Engineer: The surface this binder covers is a strand with its neighbouring loops and parts of nearby helices, on the bacillithiol system redox-active protein YtxJ from Cytophagales.

The target sequence is: MNWLKLTEIEQLEAIKKESANSPVLIFKHSTRCSISATSLAKFERNWNESLSKGIKPYYLDLIALRPISNQIAKEFSIEHQSPQALLIKDGKCIFDSSHMAISFDEIIRHA

The starting 78-residue minibinder is: SAEEARRFAFRVVLYAIMATTALYKEHRERRKDGSSRIPMEIKKRLREEGIAQAAKAYGLSVATARRIWDDLIPFFNQ

Predicted complex (target, then binder):
């Protein structure tokens, strides 16, 4: 699976606009946390491009880029959790899940 | 011992997280409007129920389980 990298706060406006054409997934990963590493590995293992409904997957290192993680919570009105997956469509977060609940199969059901 | 107490508290919080997740899924399944987003106030209510379920599972008062949650959830979410 090929991640797009979320590394600049200005990308959030671009993501909102992009989400009008293709759903966007933001995966917030904590590099200090074994639960996050397990959740990320499970998501990557289950990712199937042909089933993805054209979702564009963004990876955020929330430890290194905490200000972006904080801005996501503010802009989408979603309580921060770690790890956390957010599905963005038409500029809005339409589904989120966290911790061991993050599931590729569940995310594509909401896309 | 302090180590045993920390492992116990970790298990309580993990149980509460999993219970809350199941309650979110149940809530989404009952809705007929097609929306997958759960309003923040409803998420907070379901989280309190998840904490209460953990309290029951581990023989704790709800107040004790909530204190354990408040102490540890920042480390889960760091």
């Amino acid at each position: 699976m090929n991640w797009l990298k979320l590394t600049e706060i200005e990308q959030l406006e671009a993501i909102k606009k992009e989400s009008a054409n293709s759903p966007v997934l933001i995966f917030k990963h904590s590099t200090r946390c074994s639960i996050s590493a397990t959740s990320l590995a499970k998501f990557e293992r289950n990712w199937n491009e042909s089933l993805s409904k054209g979702i564009k997957p963004y990876y955020l290192d929330l430890i290194a880029l905490r200000p972006i993680s904080n801005q996501i919570a503010k802009e989408f009105s979603i309580e921060h959790q770690s790890p956390q997956a957010l599905l963005i469509k038409d500029g809005k977060c339409i589904f989120d899940s966290s911790h061991m609940a993050i599931s590729f199969d569940e995310i594509i059901r909401h896309a | 011992s302090a180590e045993e107490a920390r492992r116990f508290a970790f298990r309580v919080v993990l149980y509460a997280i999993m219970a809350t997740t199941a309650l979110y899924k149940e809530h989404r399944e009952r809705r007929k409007d097609g929306s997958s987003r759960i309003p923040m106030e409803i998420k907070k209510r379901l989280r309190e129920e998840g904490i209460a379920q953990a309290a029951k599972a581990y023989g704790l008062s709800v107040a004790t389980a909530r204190r354990i949650w408040d102490d540890l959830i920042p480390f889960f979410n760091q």

How do they meet?

Analyst: Every structure and outcome here reflects a computed view of the interface, not a laboratory measurement. The binder's first helix lies against target Phe95, His99 and Ala101, and the following loop pairs its backbone with target Ile94. The second helix forms salt bridges to target Glu79 and Asp96. The end of the third helix meets target Ile35, His99 and the loop from His80 to Ser82.

Engineer: Binder Val13, in the first helix, has no steady target contact. Does V13F weaken binding?

Analyst: Yes, it is predicted to. Phenylalanine finds no steady partner either, while binder Gln78 trades hydrogen bonds to target Ser30 and Ser82 for one to Arg66. Nothing local explains the loss. The parent sequence, meaning the best design so far, stays unchanged.

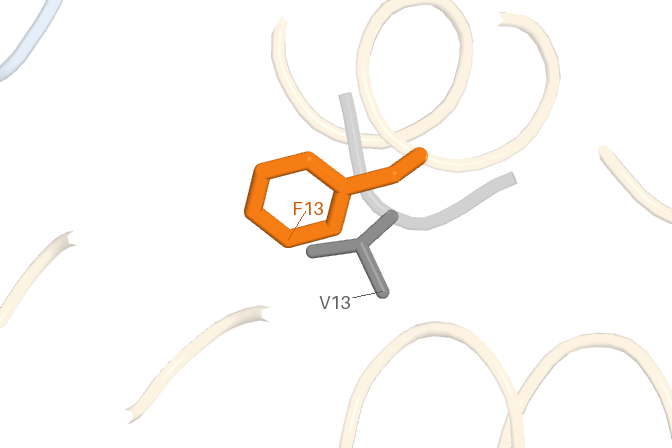
V13F has no target residue near enough to draw; close-ups show old side chains gray, new ones orange and target residues blue. Here and below, any dashes link polar atoms that lie close in one sampled model; the description keeps to bonds found in a majority of the models.

Engineer: Binder Thr21 touches target Ala101, Arg28 target Phe95 and Asp96, Ser36 target Phe95 and His110, and Phe76 target Ile35. What does T21S/R28K/S36L/F76S do to affinity?

Analyst: It lowers predicted affinity sharply, leaving no reliable placement for the binder. Disturbing several patches at once probably costs too much, but no single substitution can be blamed.

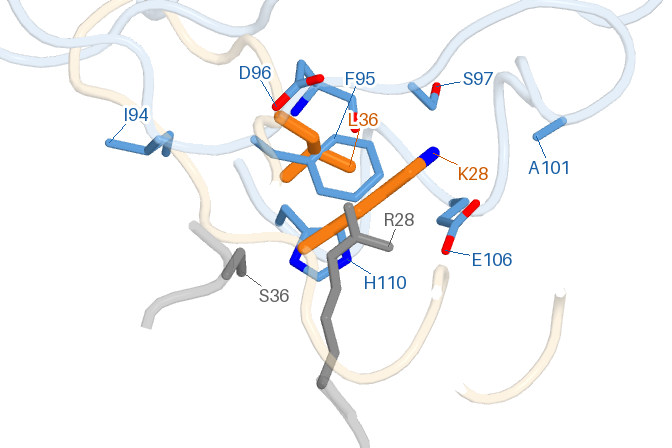
R28K and S36L, overlaid on the parent's pose, near target Phe95, Asp96 and His110.

Engineer: Binder Met40, in the second helix, only grazes target Ser77 and Glu79. By your best estimate, does M40E strengthen, weaken or preserve binding?

Analyst: Strengthens, by this prediction. Glu40 rests against target Ile78 and hydrogen-bonds to the Glu79 backbone, while binder Arg37 gains packing against target Ile94. Those gains apparently outweigh the negative charges of nearby target Glu79 and Asp96. M40E joins the parent sequence.

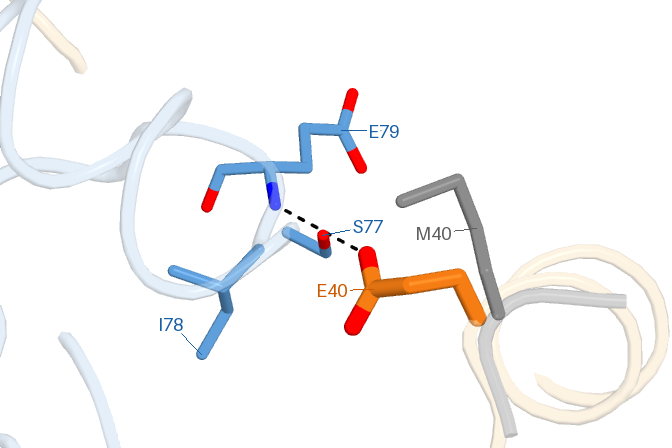
M40E beside target Ser77, Ile78 and Glu79.

Engineer: Binder loop residue Arg37 hydrogen-bonds to the backbones of target Phe76 and Ser77, and both packs and pairs backbones with target Ile94. Does R37H disrupt association?

Analyst: Yes, modelled association suffers. His37 keeps only the backbone pairing, and binder Arg28 loses a salt bridge to target Glu106. Histidine probably lacks the reach for arginine's other contacts. The mutant is set aside.

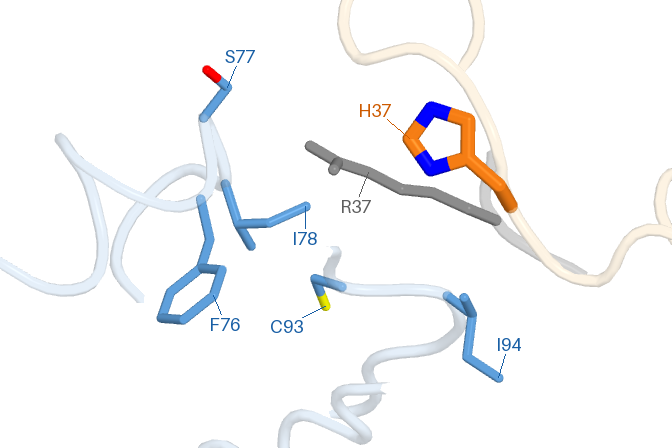
R37H beside target Phe76, Ser77 and Ile94.

Engineer: Take that Arg37 substitution together with one at binder Pro74, in the third helix without a steady target partner. Does R37H/P74R tend to improve or spoil binding?

Analyst: It tends to improve it in the prediction. His37 again keeps only its backbone pairing, and Arg74 makes no lasting contact. However, binder Phe10 now meets target Met100, Ile73 meets target His99, and the binder's Phe76 backbone bonds to target Ser82. Since R37H alone loses ground, P74R makes the difference here, perhaps because removing proline lets the helix settle. Both substitutions are carried forward.

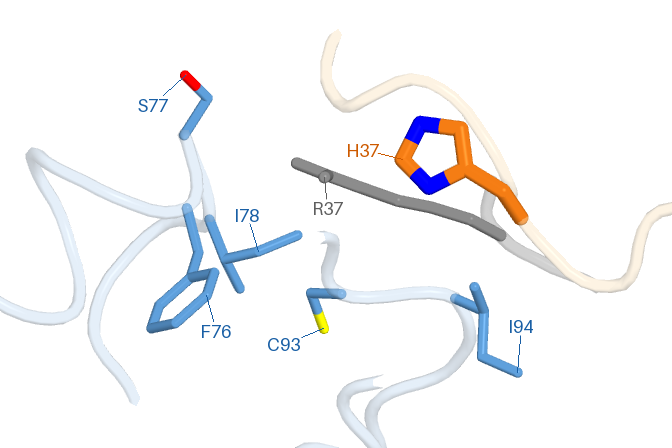
R37H in the double mutant, with target Phe76, Ser77 and Ile94.

Engineer: Binder Tyr24, Glu29 and Arg74 lack steady target contacts, while His37 pairs with target Ile94. Does Y24K/E29R/H37F/R74P weaken binding?

Analyst: Yes, severely, as predicted: no dependable complex emerges. Restoring proline may undo the previous gain, although the other substitutions could contribute.

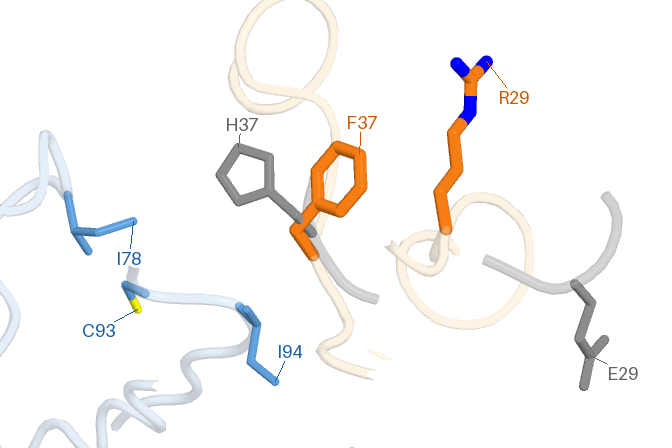
H37F and E29R, overlaid on the parent's pose, with target Ile78, Cys93 and Ile94.

Engineer: Binder Arg28, in the first helix, lies against target Phe95. What does R28H do to affinity?

Analyst: It lowers the computed affinity. His28 still touches target Phe95 and adds His110, so the contacts alone do not explain the decline.

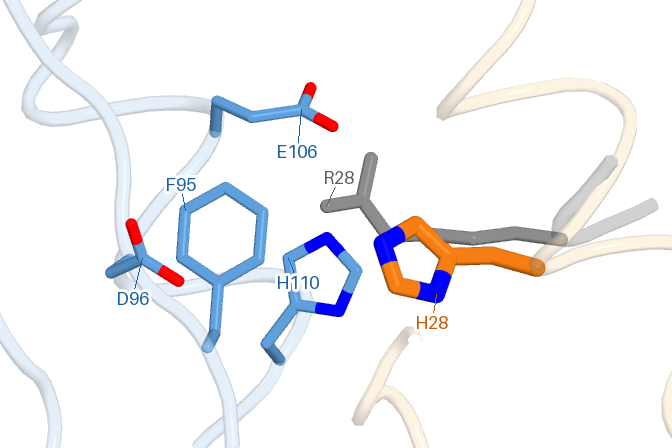
R28H near target Phe95 and His110.

Engineer: Besides Arg28 on target Phe95, there is binder Phe76, which contacts target Ile35, His99 and Met100 and bonds through its backbone to Ser82. What is your estimate for R28K/F76Y?

Analyst: It weakens predicted binding greatly. Lys28 keeps target Phe95 and adds packing and a hydrogen bond with His110, while Tyr76 loses target Met100. The added hydroxyl may suit that largely nonpolar patch poorly, but the two effects cannot be separated.

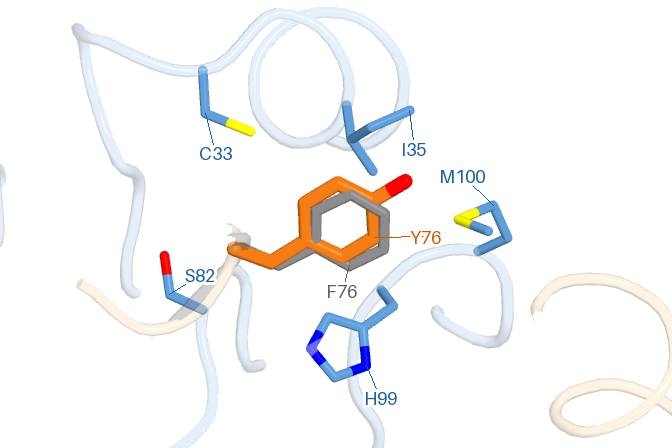
F76Y among target Ile35, Ser82, His99 and Met100.

Engineer: Binder Ile17, in the first helix, sits against target His99 and Met100. Does I17F disrupt association?

Analyst: Yes, association is expected to weaken. Phe17 also reaches target Ala101, but binder Phe10 loses target Met100 and binder Ile73 loses target His99. In this setting, the larger ring may displace neighbours without making up for them.

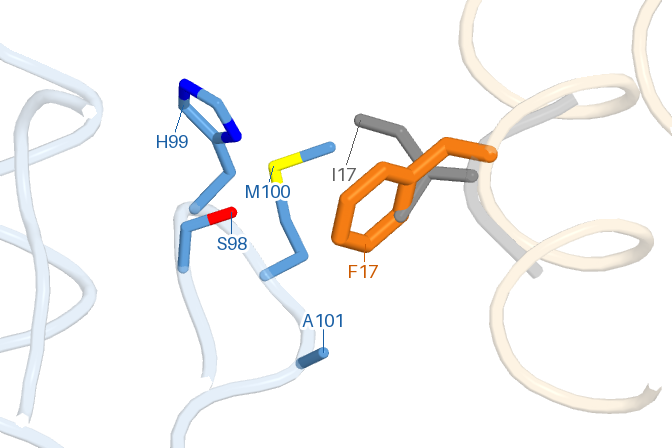
I17F beside target His99, Met100 and Ala101.

Engineer: Binder Ala65, in the third helix, has no regular target partner. Does A65V tend to improve or spoil binding?

Analyst: It tends to spoil predicted binding. Val65 has no partner either. Binder Glu40 gains contact with target Glu79, while binder Ile17 loses target Met100. The effect looks indirect, perhaps because branched valine suits a helix less well than alanine.

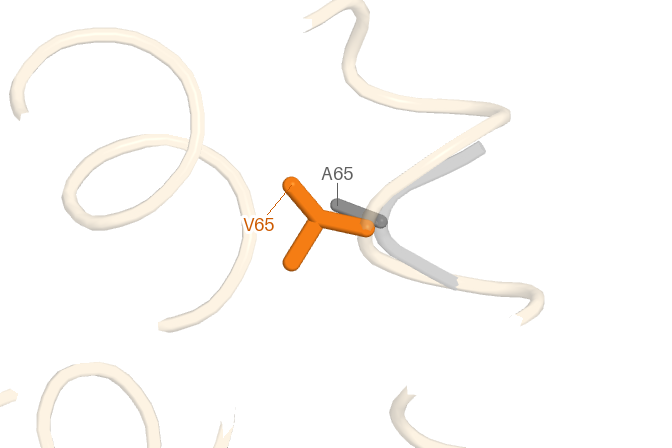
A65V, with no target residue close enough to show.

Engineer: Binder loop residue Ser36 touches and hydrogen-bonds to target His110. Does S36Y weaken binding?

Analyst: Yes, according to the prediction. Tyr36 loses that bond and merely brushes target Ile94, while binder Arg28 picks up contact with target His110. Tyrosine probably holds its hydroxyl too far out to replace serine's.

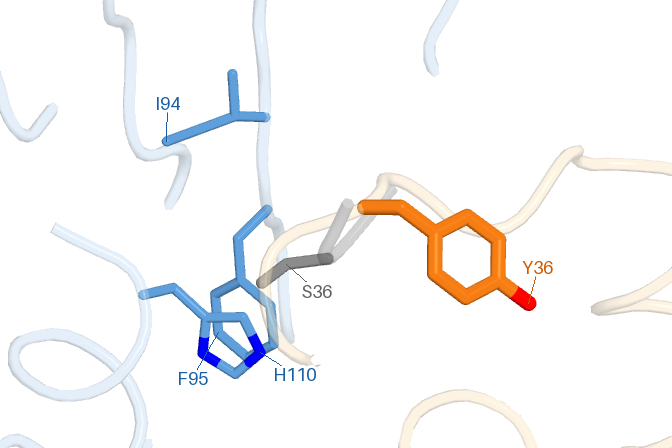
S36Y near target Ile94, Phe95 and His110.

Engineer: Binder Leu14 rests on target Met100, and binder Ile73 on target His99. What does L14T/I73V do to affinity?

Analyst: Nothing meaningful; predicted affinity holds steady. Thr14 only skims target Met100, and Val73 target Gln81 and His99. Both contacts fade at little cost, suggesting they are peripheral. The parent sequence is retained.

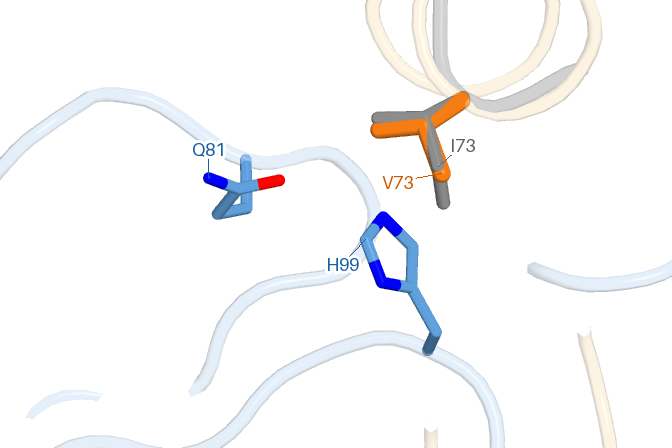
I73V beside target Gln81 and His99.

Engineer: Binder His37 pairs with target Ile94, and binder Glu40 sits near the like charges of target Glu79 and Asp96. Would you estimate that H37R/E40M strengthens, weakens or preserves binding?

Analyst: Weakens, by the computed estimate. Arg37 bonds to the backbones of target Phe76, Ser77 and Cys93 and touches Ile78, whereas Met40 hardly reaches the target. Added contacts and less repulsion do not explain a loss, though it fits the earlier preference for glutamate at binder position 40.

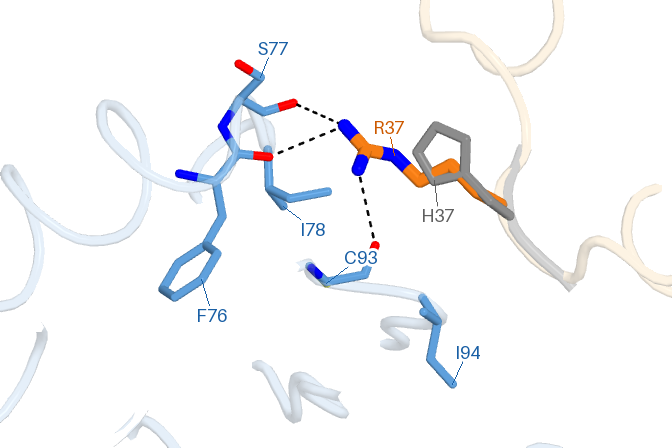
H37R with target Phe76, Ser77, Ile78, Cys93 and Ile94.

Engineer: Returning to binder Arg28 against target Phe95, does R28L disrupt association?

Analyst: Yes, predicted association is weaker. Leu28 loses target Phe95 and just grazes His110, although binder Glu40 gains a bond to the target's Glu79 backbone. Since histidine keeps that packing and also falls short, arginine's length and charge may both matter.

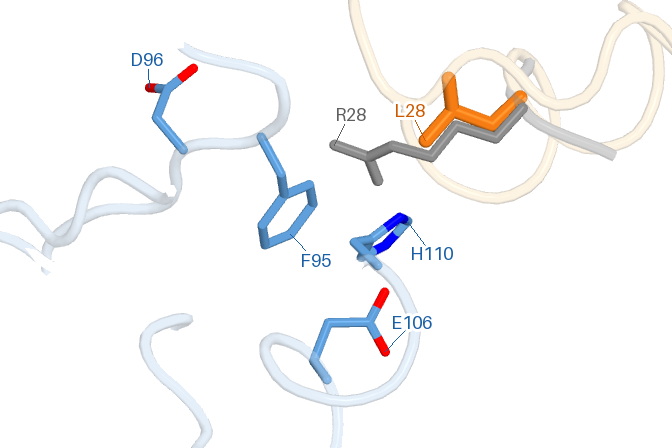
R28L near target Phe95, Asp96, Glu106 and His110.

Engineer: Binder Ser36 bonds to target His110, Ile73 touches target His99, and Phe76 covers target Ile35, His99 and Met100. Binder Asn77 hydrogen-bonds with target His80, Gln81, Ser82 and His99. Does S36N/I73Y/F76L/N77V tend to improve or spoil binding?

Analyst: It is predicted to spoil it badly, and the binder's position becomes uncertain. Valine cannot make asparagine's side-chain hydrogen bonds, which is one plausible cause among these changes.

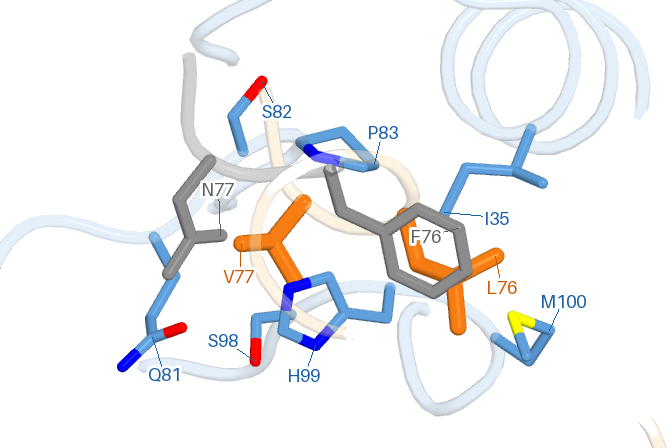
N77V and F76L, overlaid on the parent's pose, near target Ile35, Gln81, Ser82 and His99.

Engineer: Binder Thr21 now only brushes target Ala101, and binder Arg47 forms a salt bridge with target Glu79. Does T21W/R47P weaken binding?

Analyst: Yes, the predicted loss is large, with no trustworthy bound arrangement. Proline removes the charge and may distort the second helix, while tryptophan may crowd the interface. Either could be responsible.

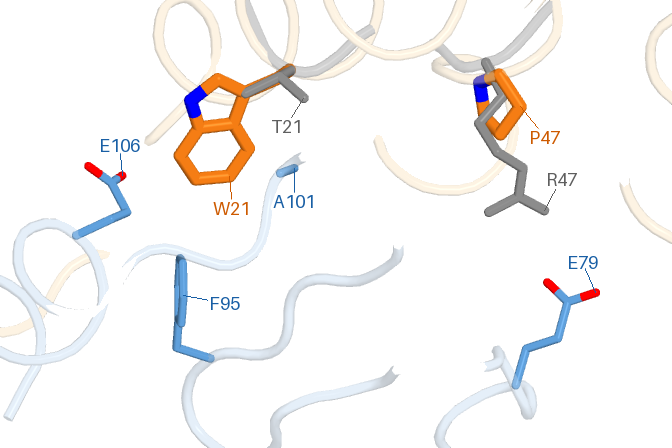
T21W and R47P, overlaid on the parent's pose, with target Glu79, Phe95 and Ala101.

Engineer: With binder Arg47 bridging to target Glu79, and binder Asn77 bonded to target His80 through Ser82 and His99, what does R47Y/N77Y do to affinity?

Analyst: It lowers expected affinity drastically, and the binder cannot be placed with confidence. Bulky rings probably cannot reproduce the salt bridge and compact hydrogen-bond network, though their shares are unknown.

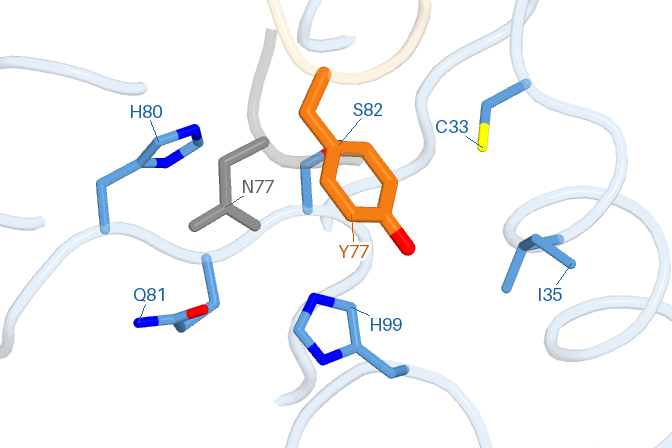
N77Y among target His80, Gln81, Ser82 and His99.

Engineer: Binder Lys43, in the second helix, forms a salt bridge with target Asp96, and Arg28 meets target Phe95. What is your estimate for R28L/K43L?

Analyst: Much weaker binding, by this prediction, with no well-defined pose. R28L alone is less damaging, so losing lysine's salt bridge probably adds to the harm.

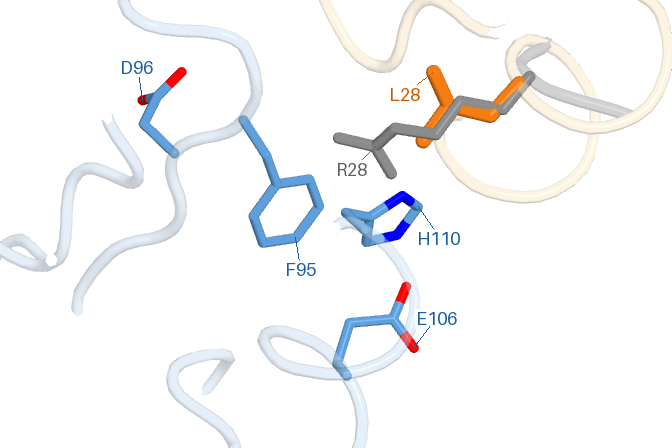
R28L in the double mutant, overlaid on the parent's pose, near target Phe95 and Asp96.

Engineer: Binder Val13 and second-helix Tyr58 have no steady target contacts, Ile17 touches target His99 and Met100, and Thr21 grazes target Ala101. Does V13F/I17F/T21Q/Y58F disrupt association?

Analyst: No, association is predicted to improve, and this mutant becomes the parent sequence. Phe13 meets target Met100, Phe17 spans target His99 to Ala101, and Gln21 rests on target Ala101, while Phe58 has no steady partner. Binder Glu40 gains packing and a hydrogen bond with target Glu79, but binder Phe10, Leu14 and Ile73 lose their contacts. V13F and I17F each hurt alone, the former in an earlier background. Changes on successive helical turns may therefore fit cooperatively, though none can take sole credit.

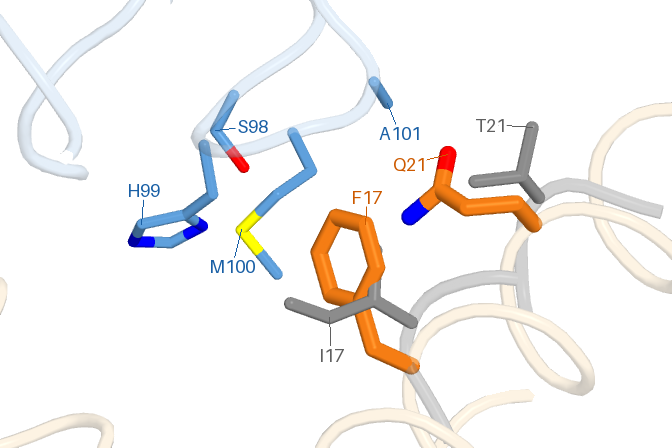
I17F and T21Q beside target His99, Met100 and Ala101.

Engineer: Which design comes out best overall?

Analyst: That one, with predicted binding far better than at the start. It carries V13F/I17F/T21Q/R37H/M40E/Y58F/P74R.

Its sequence is: SAEEARRFAFRVFLYAFMATQALYKEHRERRKDGSSHIPEEIKKRLREEGIAQAAKAFGLSVATARRIWDDLIRFFNQ

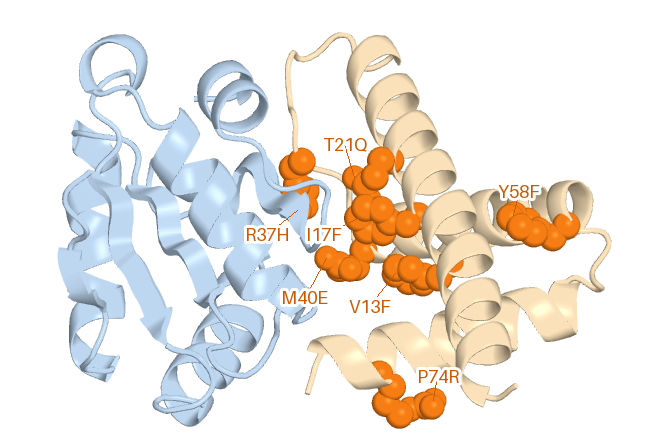
The final complex, with the target pale blue, the binder pale orange and side chains differing from the start as orange spheres.

Engineer: What does this target want from a binder?

Analyst: The predictions favor covering the target loop from His99 to Ala101 with aromatic binder Phe13 and Phe17 alongside Gln21, introduced as a group. In the third helix, they favor nonpolar Phe76 against target Ile35 and His99, and compact, polar Asn77 bonding to target His80 through Ser82 and His99, although the evidence for both comes from combined substitutions.

Along the target strand, they favor long, positive binder side chains: Arg28 on target Phe95 and Lys43 opposite target Asp96. Small, polar binder Ser36 suits target His110, the backbone of binder His37 pairs with target Ile94, and binder Glu40 bonds to the target's Glu79 backbone despite the acidic surroundings.

They disfavor helical proline at binder position 74, valine at 65, tyrosine at 36, shorter replacements for Arg28, and replacing several anchoring residues at once. Extra contacts alone do not ensure better predicted binding, and a substitution that loses by itself can still belong to a favored combination.